# Mutating an antibody Fv against an archaeal DNA-binding protein

The target is a DNA-binding protein from Archaea, or possibly one domain of it.

Target sequence: MLMRQILIPEARQRIENIRMVKPDFAERVEITLIQMFQSGQLKGATPLTDEQLKQILQRMQGKKPDFRIRRAGFDE

Starting Fv: VH: QVQLQESGPGLVKPSETLSLTCTVSGGSIDNGLYSWGWIRQPPGKGLEWIGSIRVGVITYYNPSLKSRVTISVDTSKNQFSLKMNSMTAADTAVYYCARVNLSVDLSGGFQYLMNFDYWGQGTLVTVSS VL: QSALTQPPSVSGAPGQRVAISCTGSSANIGGDSAVHWYQQLPRTAPKLLIYGNNKRPSGVPDRFSGSQSGTSASLVITGLQPEDEADYFCQSRDSIYSADVFGTGTKVTVL

A model of the two together, with the target as the first chain:
């Protein structure tokens, strides 16, 4: 499964916890991660840690965290 | 190219259950980048979303219809289906199946771009005694 | 269920510009989900015309454009052609109910 390549187990569980209360947001997060992975934006960083996932979640919610993911283009 | 084809009865009696099947060709319904939806259109009227399924993940339903609608899948046949109980004359409509392209705007604030990019031709279902 | 509000009809002569509004609420326009537009020619299924507020799928002429501001969206057709005579629907997602919502529909007439 593609998500196992992108996220460590703790981070995958965070997504499932979000899905229980905000299913549209959880789906948007998953699709964002898949698109970043397929475009090479996560190269060298996968599988992402829970802390790295939290930074992406903060950016998606309108907070602009300082992402430290090398080669990731979403900070541009 | 993905194609969708609706099948099922064109006539349903009041109070009975509608059963429709959408056969998908040219792509797997089990692809996690897509969901599969049902939309209906009463003659001369607008479009109403019924529900959508992301296989193995979640099913969403129109809240006004949820009590009488079930969407299901048969991955071995690459099909998804609609059951709608307690049909009335108000349910007379063209029923469409459609693919939902699940995408996000990576450059513009991660806005959800979920859209219906491929549609079946539609099938008219008439509810008549 | 609430629908997005569109004018019932608009018209224009060939070559002219028409605009179709789509009005919703903060729950469904201007938030987490973009607005999409569909063209429905007579007796046919809808076809995706604009997605992501302003993006055109391959094969859609550039005379079709979309925009979104506040709780409203707009579809603009420039250089109106006879074949543009159709029904047009906007669509978004209501993030509170996790539900797709279509607009009421607009008939475009080419004079």
């Amino acid at each position: 499964m593609l998500m196992r390549q992108i996220l460590i187990p703790e981070a995958r569980q965070r997504i499932e916890n979000i899905r229980m209360v905000k299913p549209d947001f959880a789906e948007r997060v998953e699709i964002t991660l898949i698109q970043m992975f397929q475009s090479g934006q996560l190269k060298g960083a996968t599988p992402l840690t829970d802390e790295q996932l939290k930074q992406i979640l903060q950016r998606m919610q309108g907070k602009k965290p300082d992402f430290r993911i090398r080669r990731a283009g979403f900070d541009e | 190219q993905v194609q969708l084809q609706e099948s099922g009865p064109g006539l349903v009696k009041p109070s009975e259950t509608l059963s429709l099947t959408c056969t998908v060709s040219g792509g797997s319904i089990d692809n996690g980048l897509y969901s599969w939806g049902w939309i209906r259109q009463p003659p001369g009227k607008g479009l109403e979303w019924i529900g959508s399924i992301r296989v193995g993940v979640i099913t969403y339903y129109n809240p006004s219809l949820k009590s009488r609608v079930t969407i299901s899948v048969d991955t071995s046949k690459n099909q998804f289906s609609l059951k709608m109980n307690s049909m009335t004359a108000a349910d007379t409509a063209v029923y469409y199946c459609a693919r939902v392209n699940l995408s996000v705007d990576l450059s513009g604030g991660f806005q959800y771009l979920m859209n219906f990019d491929y549609w079946g031709q539609g099938t008219l279902v008439t509810v008549s005694s | 269920q609430s629908a997005l509000t569109q004018p019932p009809s608009v018209s224009g002569a060939p070559g002219q510009r028409v605009a179709i509004s789509c009005t919703g609420s903060s729950a469904n326009i201007g938030g987490d989900s973009a607005v999409h537009w569909y063209q429905q020619l007579p007796r046919t299924a809808p076809k995706l015309l604009i997605y992501g507020n302003n993006k055109r799928p391959s094969g859609v002429p550039d005379r079709f454009s979309g925009s979104q501001s506040g709780t409203s969206a707009s579809l603009v057709i420039t250089g109106l052609q006879p074949e543009d005579e159709a029904d047009y629907f906007c669509q978004s997602r209501d993030s509170i109910y996790s539900a797709d919502v279509f607009g009421t529909g607009t008939k475009v007439t080419v004079l």

The site is largely helical, with charged residues (R19, D24, E27, R28, E30) beside hydrophobic ones (P23, I31, I34). Binder residues are marked VH or VL, and unmarked residues are the target's. Numbering is sequential along each chain. All structures and binding effects here come from computed models of the complex, not from measurements.

Each mutant is built on and compared with the template, the best design so far.

## VH G32->L/VH L102->I

Q: VH G32 grazes I31, and VH L102 rests against E27 and I31. What is the predicted effect of these mutations on complex formation?

A: It is predicted to be disfavoured, and no reliable pose emerges. Isoleucine branches closer to the backbone and may fit poorly, but either mutation could be responsible.

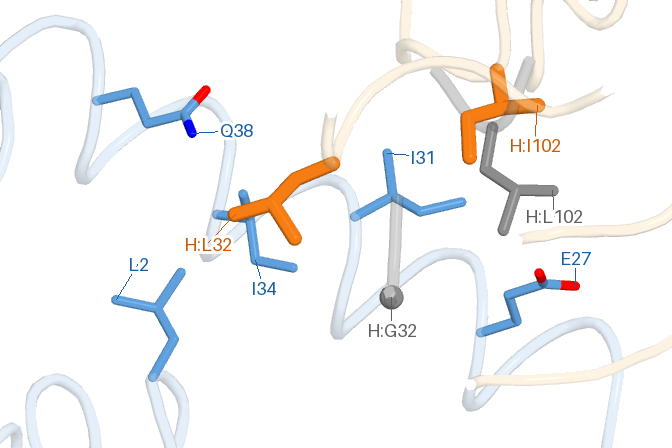
VH L102->I and VH G32->L near E27, I31 and I34, with old side chains gray, new ones orange and target residues blue. Throughout, dashed lines are the polar contacts of just the one model drawn; some don't hold up in repeat predictions, and the text doesn't count them.

## VH R54->L/VH S103->Y/VH F110->Y

Q: VH R54 forms salt bridges with E27 and E30, VH S103 skims I31 and Q35, and VH F110 lies against T32, M36, R59 and M60. Do these mutations strengthen the binder's hold?

A: No, predicted binding gets far weaker. The mutant cannot be placed with confidence. Removing a positive charge beside acidic residues is one plausible cause.

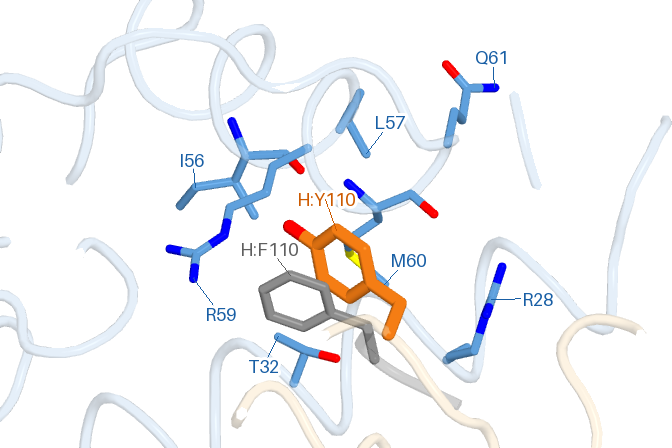
VH F110->Y, overlaid on the template's pose, near R28, T32, R59 and M60.

## VH L33->Y/VH V104->I/VH Y112->I

Q: VH L33 contacts I34, VH V104 meets R28 and I31, and VH Y112 hydrogen-bonds to E27. Do these mutations leave binding unchanged?

A: No, modelled binding drops sharply, leaving no trustworthy pose. The larger side chains at VH 33 and VH 104 may crowd the helix, though neither is tested alone.

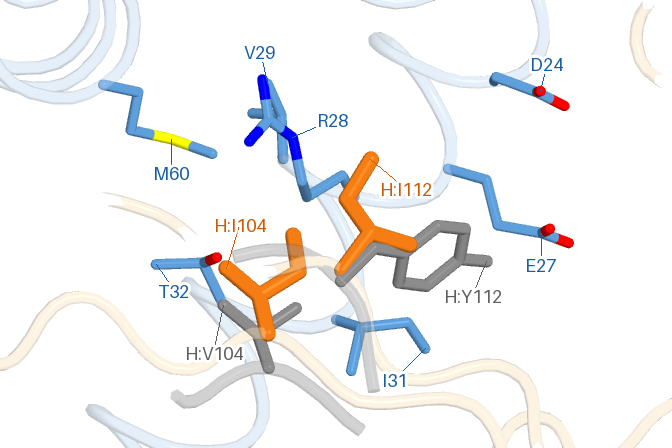
VH V104->I and VH Y112->I, overlaid on the template's pose, near E27, R28 and I31.

## VH Y60->F/VH F110->L/VL D32->E

Q: VH Y60 hydrogen-bonds to the P23 backbone, VH F110 covers T32 and M60, and VL D32 pairs with R28. Say we make these conservative mutations: gain, loss or no real change?

A: A large predicted loss, with the pose uncertain. Even conservative swaps remove a hydroxyl, remove a ring and lengthen an acid, any of which could spoil the fit.

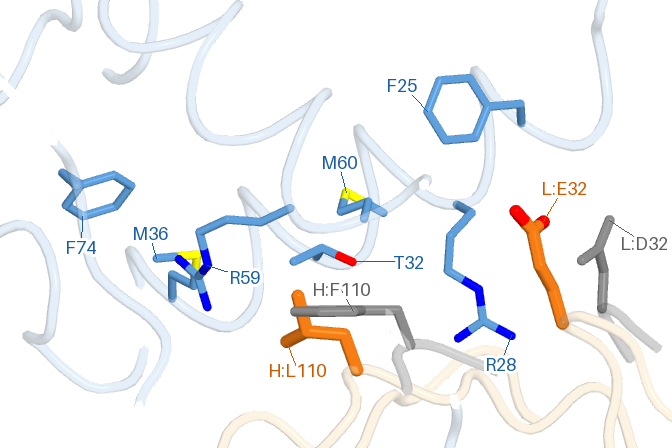
VH F110->L and VL D32->E near R28, T32, M36 and M60.

## VH I58->S/VL D32->G

Q: VH I58 leans on P23, and VL D32 forms a salt bridge with R28. Is complex formation favoured or disfavoured by shrinking both?

A: Strongly disfavoured in the model, which finds no convincing pose. Giving up hydrophobic contact and a charge pair together probably costs too much.

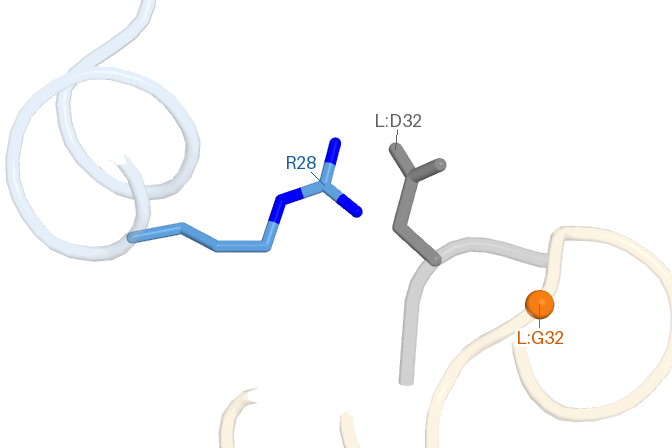
VL D32->G, overlaid on the template's pose, beside R28.

## VH Y60->N/VH S103->R/VL D94->G

Q: VH Y60 sits against P23, VH S103 brushes I31 and Q35, and VL D94 just reaches D24. What are these mutations likely to do?

A: They are predicted to diminish binding greatly. No dependable structure explains why, although asparagine may cover P23 poorly and VH 103 may lack room for a large residue.

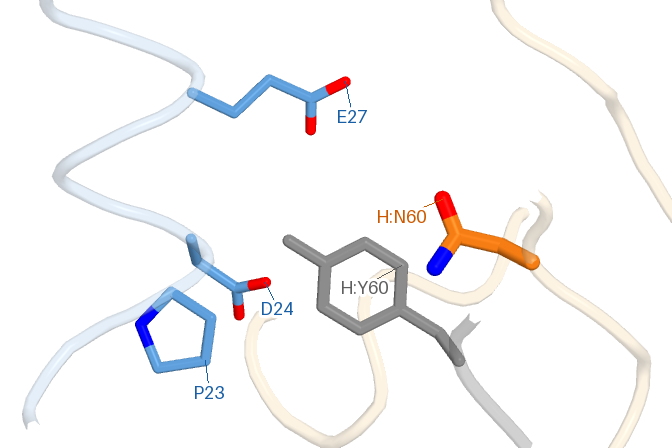
VH Y60->N near P23, D24 and E27.

## VH S35->R/VH F110->W/VH M114->R

Q: The template is still the starting Fv. VH S35 and VH M114 only graze E27, while VH F110 contacts T32, M36, R59 and M60. What is predicted for complex formation?

A: It is predicted to be favoured, and this mutant becomes the template. VH R35 forms a salt bridge with E27, VH R114 forms one with D24, and VH W110 lies against T32 and M60. VH R54 loses its bridge to E27, and VH Y60 its hydrogen bond to P23. Better charge matching plausibly outweighs these losses, though the tryptophan may also contribute.

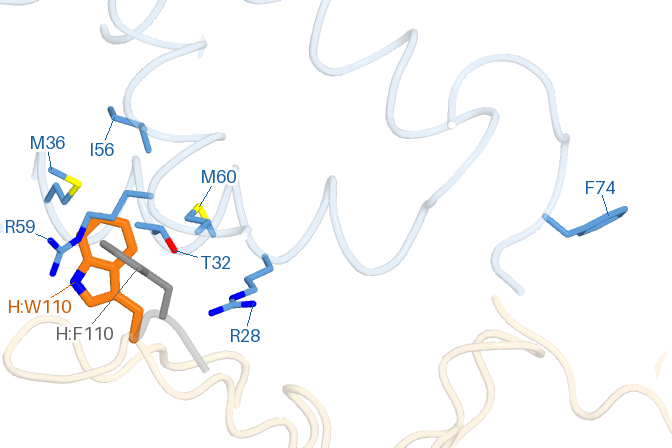
VH F110->W near R28, T32, M36 and M60.

## VH V57->M/VH V104->I/VL R93->K

Q: VH V57 skims R19 and E30, VH V104 contacts I31, and VL R93 pairs with D24. Do these mutations tighten the hold?

A: No, computed binding gets weaker. VH I104 adds contact with T32 and VH M57 remains peripheral, but VL K93 makes no steady contact and VH L33 leaves I31 and I34. Lysine may lack the reach or geometry to keep the salt bridge.

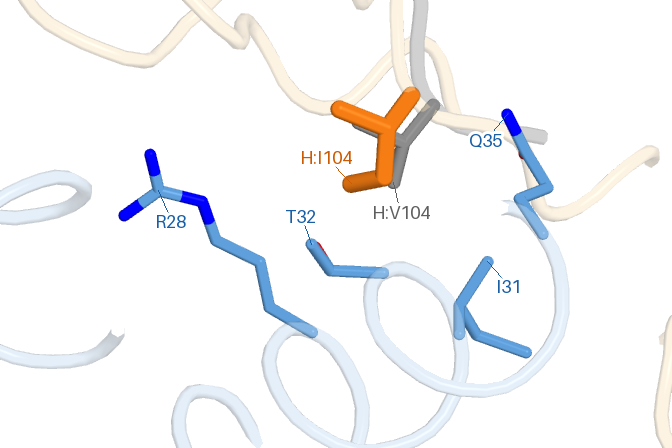
VH V104->I near R28, I31, T32 and Q35.

## VH W110->F/VH Y112->R/VH R114->M

Q: VH W110 meets T32 and M60, VH Y112 lies on E27 and R28, and VH R114 pairs with D24. Is binding unchanged by these mutations?

A: No, predicted binding falls steeply, without a credible pose. The mutant reverses part of the earlier gain, and its new arginine may be repelled by R28.

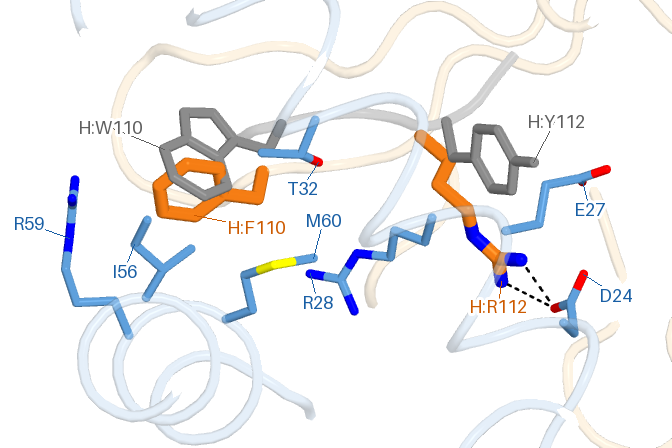
VH W110->F and VH Y112->R near E27, R28, T32 and M60.

## VH G32->W/VH V57->G

Q: VH G32 lightly touches I31, as VH V57 does R19 and E30. Say we enlarge one and shrink the other: gain, loss or no real change?

A: A large predicted loss. VH W32 reaches I34 and extra salt bridges appear elsewhere, while VH G57 has no steady contact and VH Y60 leaves P23. These contacts do not explain so large a drop.

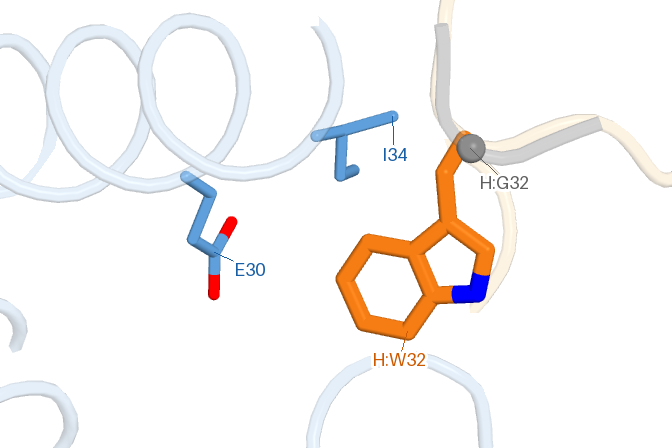
VH G32->W near E30 and I34.

## VH L106->I/VL D32->A

Q: VH L106 brushes T32, Q35, M36 and Q41, and VL D32 pairs with R28. Do these mutations favour or disfavour complex formation?

A: They are predicted to disfavour it. VH I106 has no steady contact, VL A32 only grazes R28, and VH Y112 lets go of E27, although VH R114 gains a bridge to it. The missing charge pair with R28 probably contributes.

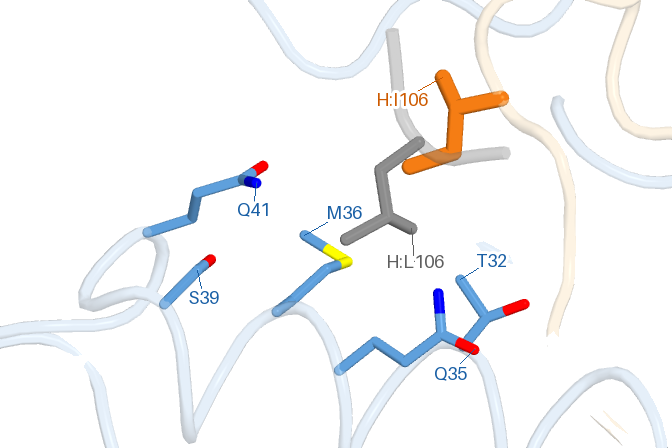
VH L106->I near T32, Q35, M36 and Q41.

## VH L106->R/VH Y112->L

Q: VH L106 sits loosely near Q35 and Q41, while VH Y112 contacts R28 and hydrogen-bonds to E27. What are these mutations likely to do?

A: They are expected to enhance binding, and both join the template. VH L112 nestles against E27, R28 and I31, VH V104 gains packing against T32 and Q35, and VH R106 merely skims Q41. VH R114 trades its D24 salt bridge for a hydrogen bond to that residue's backbone. Closer packing along the helix may repay the lost polar contacts.

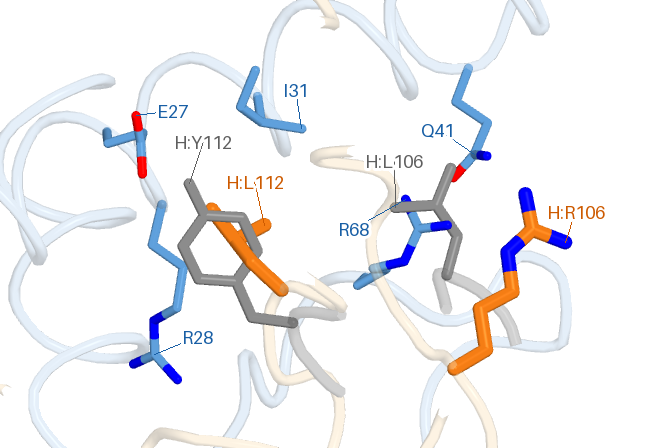
VH Y112->L and VH L106->R near E27, R28, I31 and Q41, with the old binder overlaid on the new pose.

## VH G32->L/VH V100->L/VL S95->D

Q: VH G32 grazes I31, VH V100 has no steady target contact, and VL S95 brushes D24. What is the predicted effect on complex formation?

A: It is predicted to be about unaffected, so the template stays. VH L32 now meets I34, VH L100 remains out of contact, and VL D95 only brushes D24. Placing an acid beside D24 might offset the added packing.

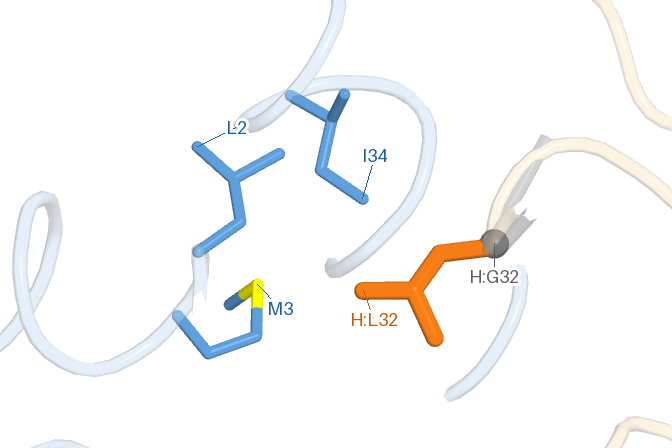
VH G32->L near L2, M3 and I34.

## VH G32->L/VH Q111->M/VL S95->T

Q: VH G32 and VL S95 lightly touch I31 and D24 respectively, and VH Q111 makes no lasting contact. Do these mutations strengthen the hold?

A: Yes, predicted binding strengthens, and this mutant becomes the template. VH L32 rests on I34, VH M111 on R28 and VL T95 on D24, plausibly filling gaps without adding charge. The previous mutant also has this leucine, so the accompanying mutations appear to make the difference.

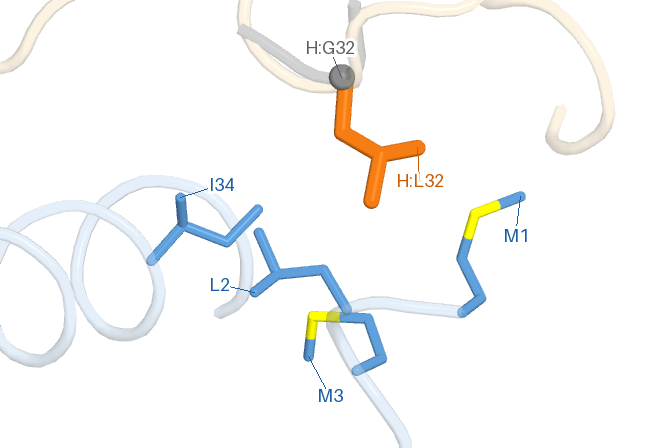
VH G32->L near M1, L2, M3 and I34.

## VH I58->E/VL R93->L

Q: VH I58 lies against R19, and VL R93 forms a salt bridge with D24. Do these mutations leave binding unchanged?

A: No, modelled binding goes far down. VH E58 only skims R19 despite their opposite charges, and VL L93 scarcely reaches D24. VH Y60 also leaves P23. Losing both packing and a salt bridge is the likely cause.

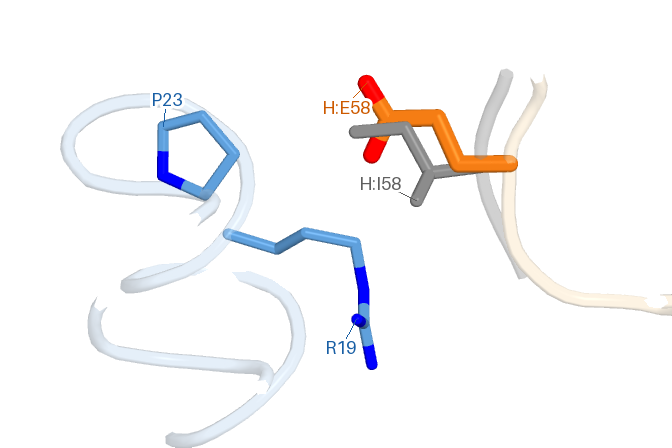
VH I58->E near R19 and P23.

## VH R35->K/VH G109->N/VH L112->V

Q: VH R35 pairs with E27, VH G109 grazes R28, K64 and P65, and VH L112 contacts E27, R28 and I31. Say we make these mutations: gain, loss or no real change?

A: No real change is predicted, and the template stays. VH K35 keeps the salt bridge and VH N109 meets K64, while VH V112 holds only R28. Gains and losses may cancel.

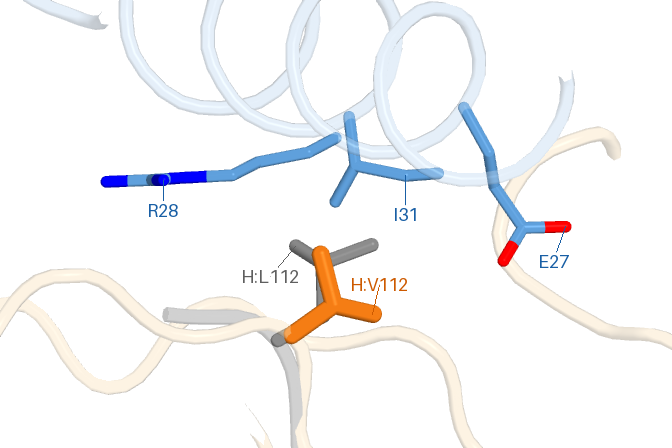
VH L112->V near E27, R28 and I31.

## What this target wants from a binder

The best design carries VH G32->L/S35->R/L106->R/F110->W/Q111->M/Y112->L/M114->R and VL S95->T, and is predicted to bind far better than the starting Fv.

Final Fv: VH: QVQLQESGPGLVKPSETLSLTCTVSGGSIDNLLYRWGWIRQPPGKGLEWIGSIRVGVITYYNPSLKSRVTISVDTSKNQFSLKMNSMTAADTAVYYCARVNLSVDRSGGWMLLRNFDYWGQGTLVTVSS VL: QSALTQPPSVSGAPGQRVAISCTGSSANIGGDSAVHWYQQLPRTAPKLLIYGNNKRPSGVPDRFSGSQSGTSASLVITGLQPEDEADYFCQSRDTIYSADVFGTGTKVTVL

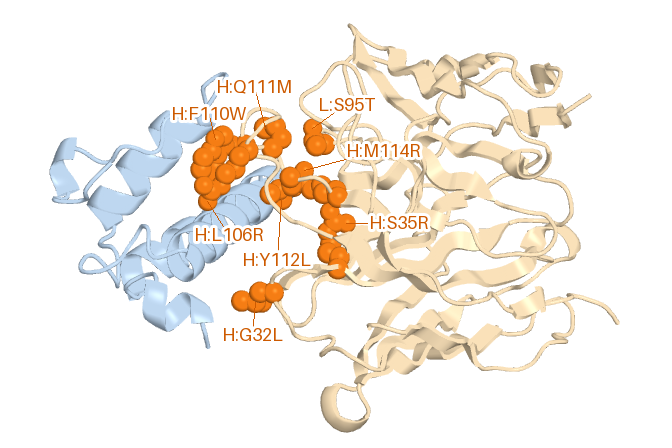
The final complex, with the target pale blue, the binder pale orange and side chains that differ from the start as orange spheres.

The predictions favour positive charges facing the target's acids: VH R35 and VH R114 at E27, VH R54 at E30, and VL R93 at D24. Lysine appears tolerable at VH 35 but loses the salt bridge at VL 93. Small, neutral polar residues, VL T95 and VL S98, also suit D24.

They also favour aliphatic cover over I31 and I34, from leucines at VH 32, 33, 102 and 112 and from VH V104, whose backbone hydrogen-bonds to Q35. VH M111 lies along R28 and VH I58 along R19, while the aromatic VH Y60 covers P23 and VH W110 ends up against P65 and F67.

Mutants fare worse in the models when they replace VH R54, VH I58, VH Y60, VL D32 or VL R93, enlarge VH S103 or VH V104, or put arginine at VH 112. Every mutant combines mutations, so these preferences at single positions remain inferences.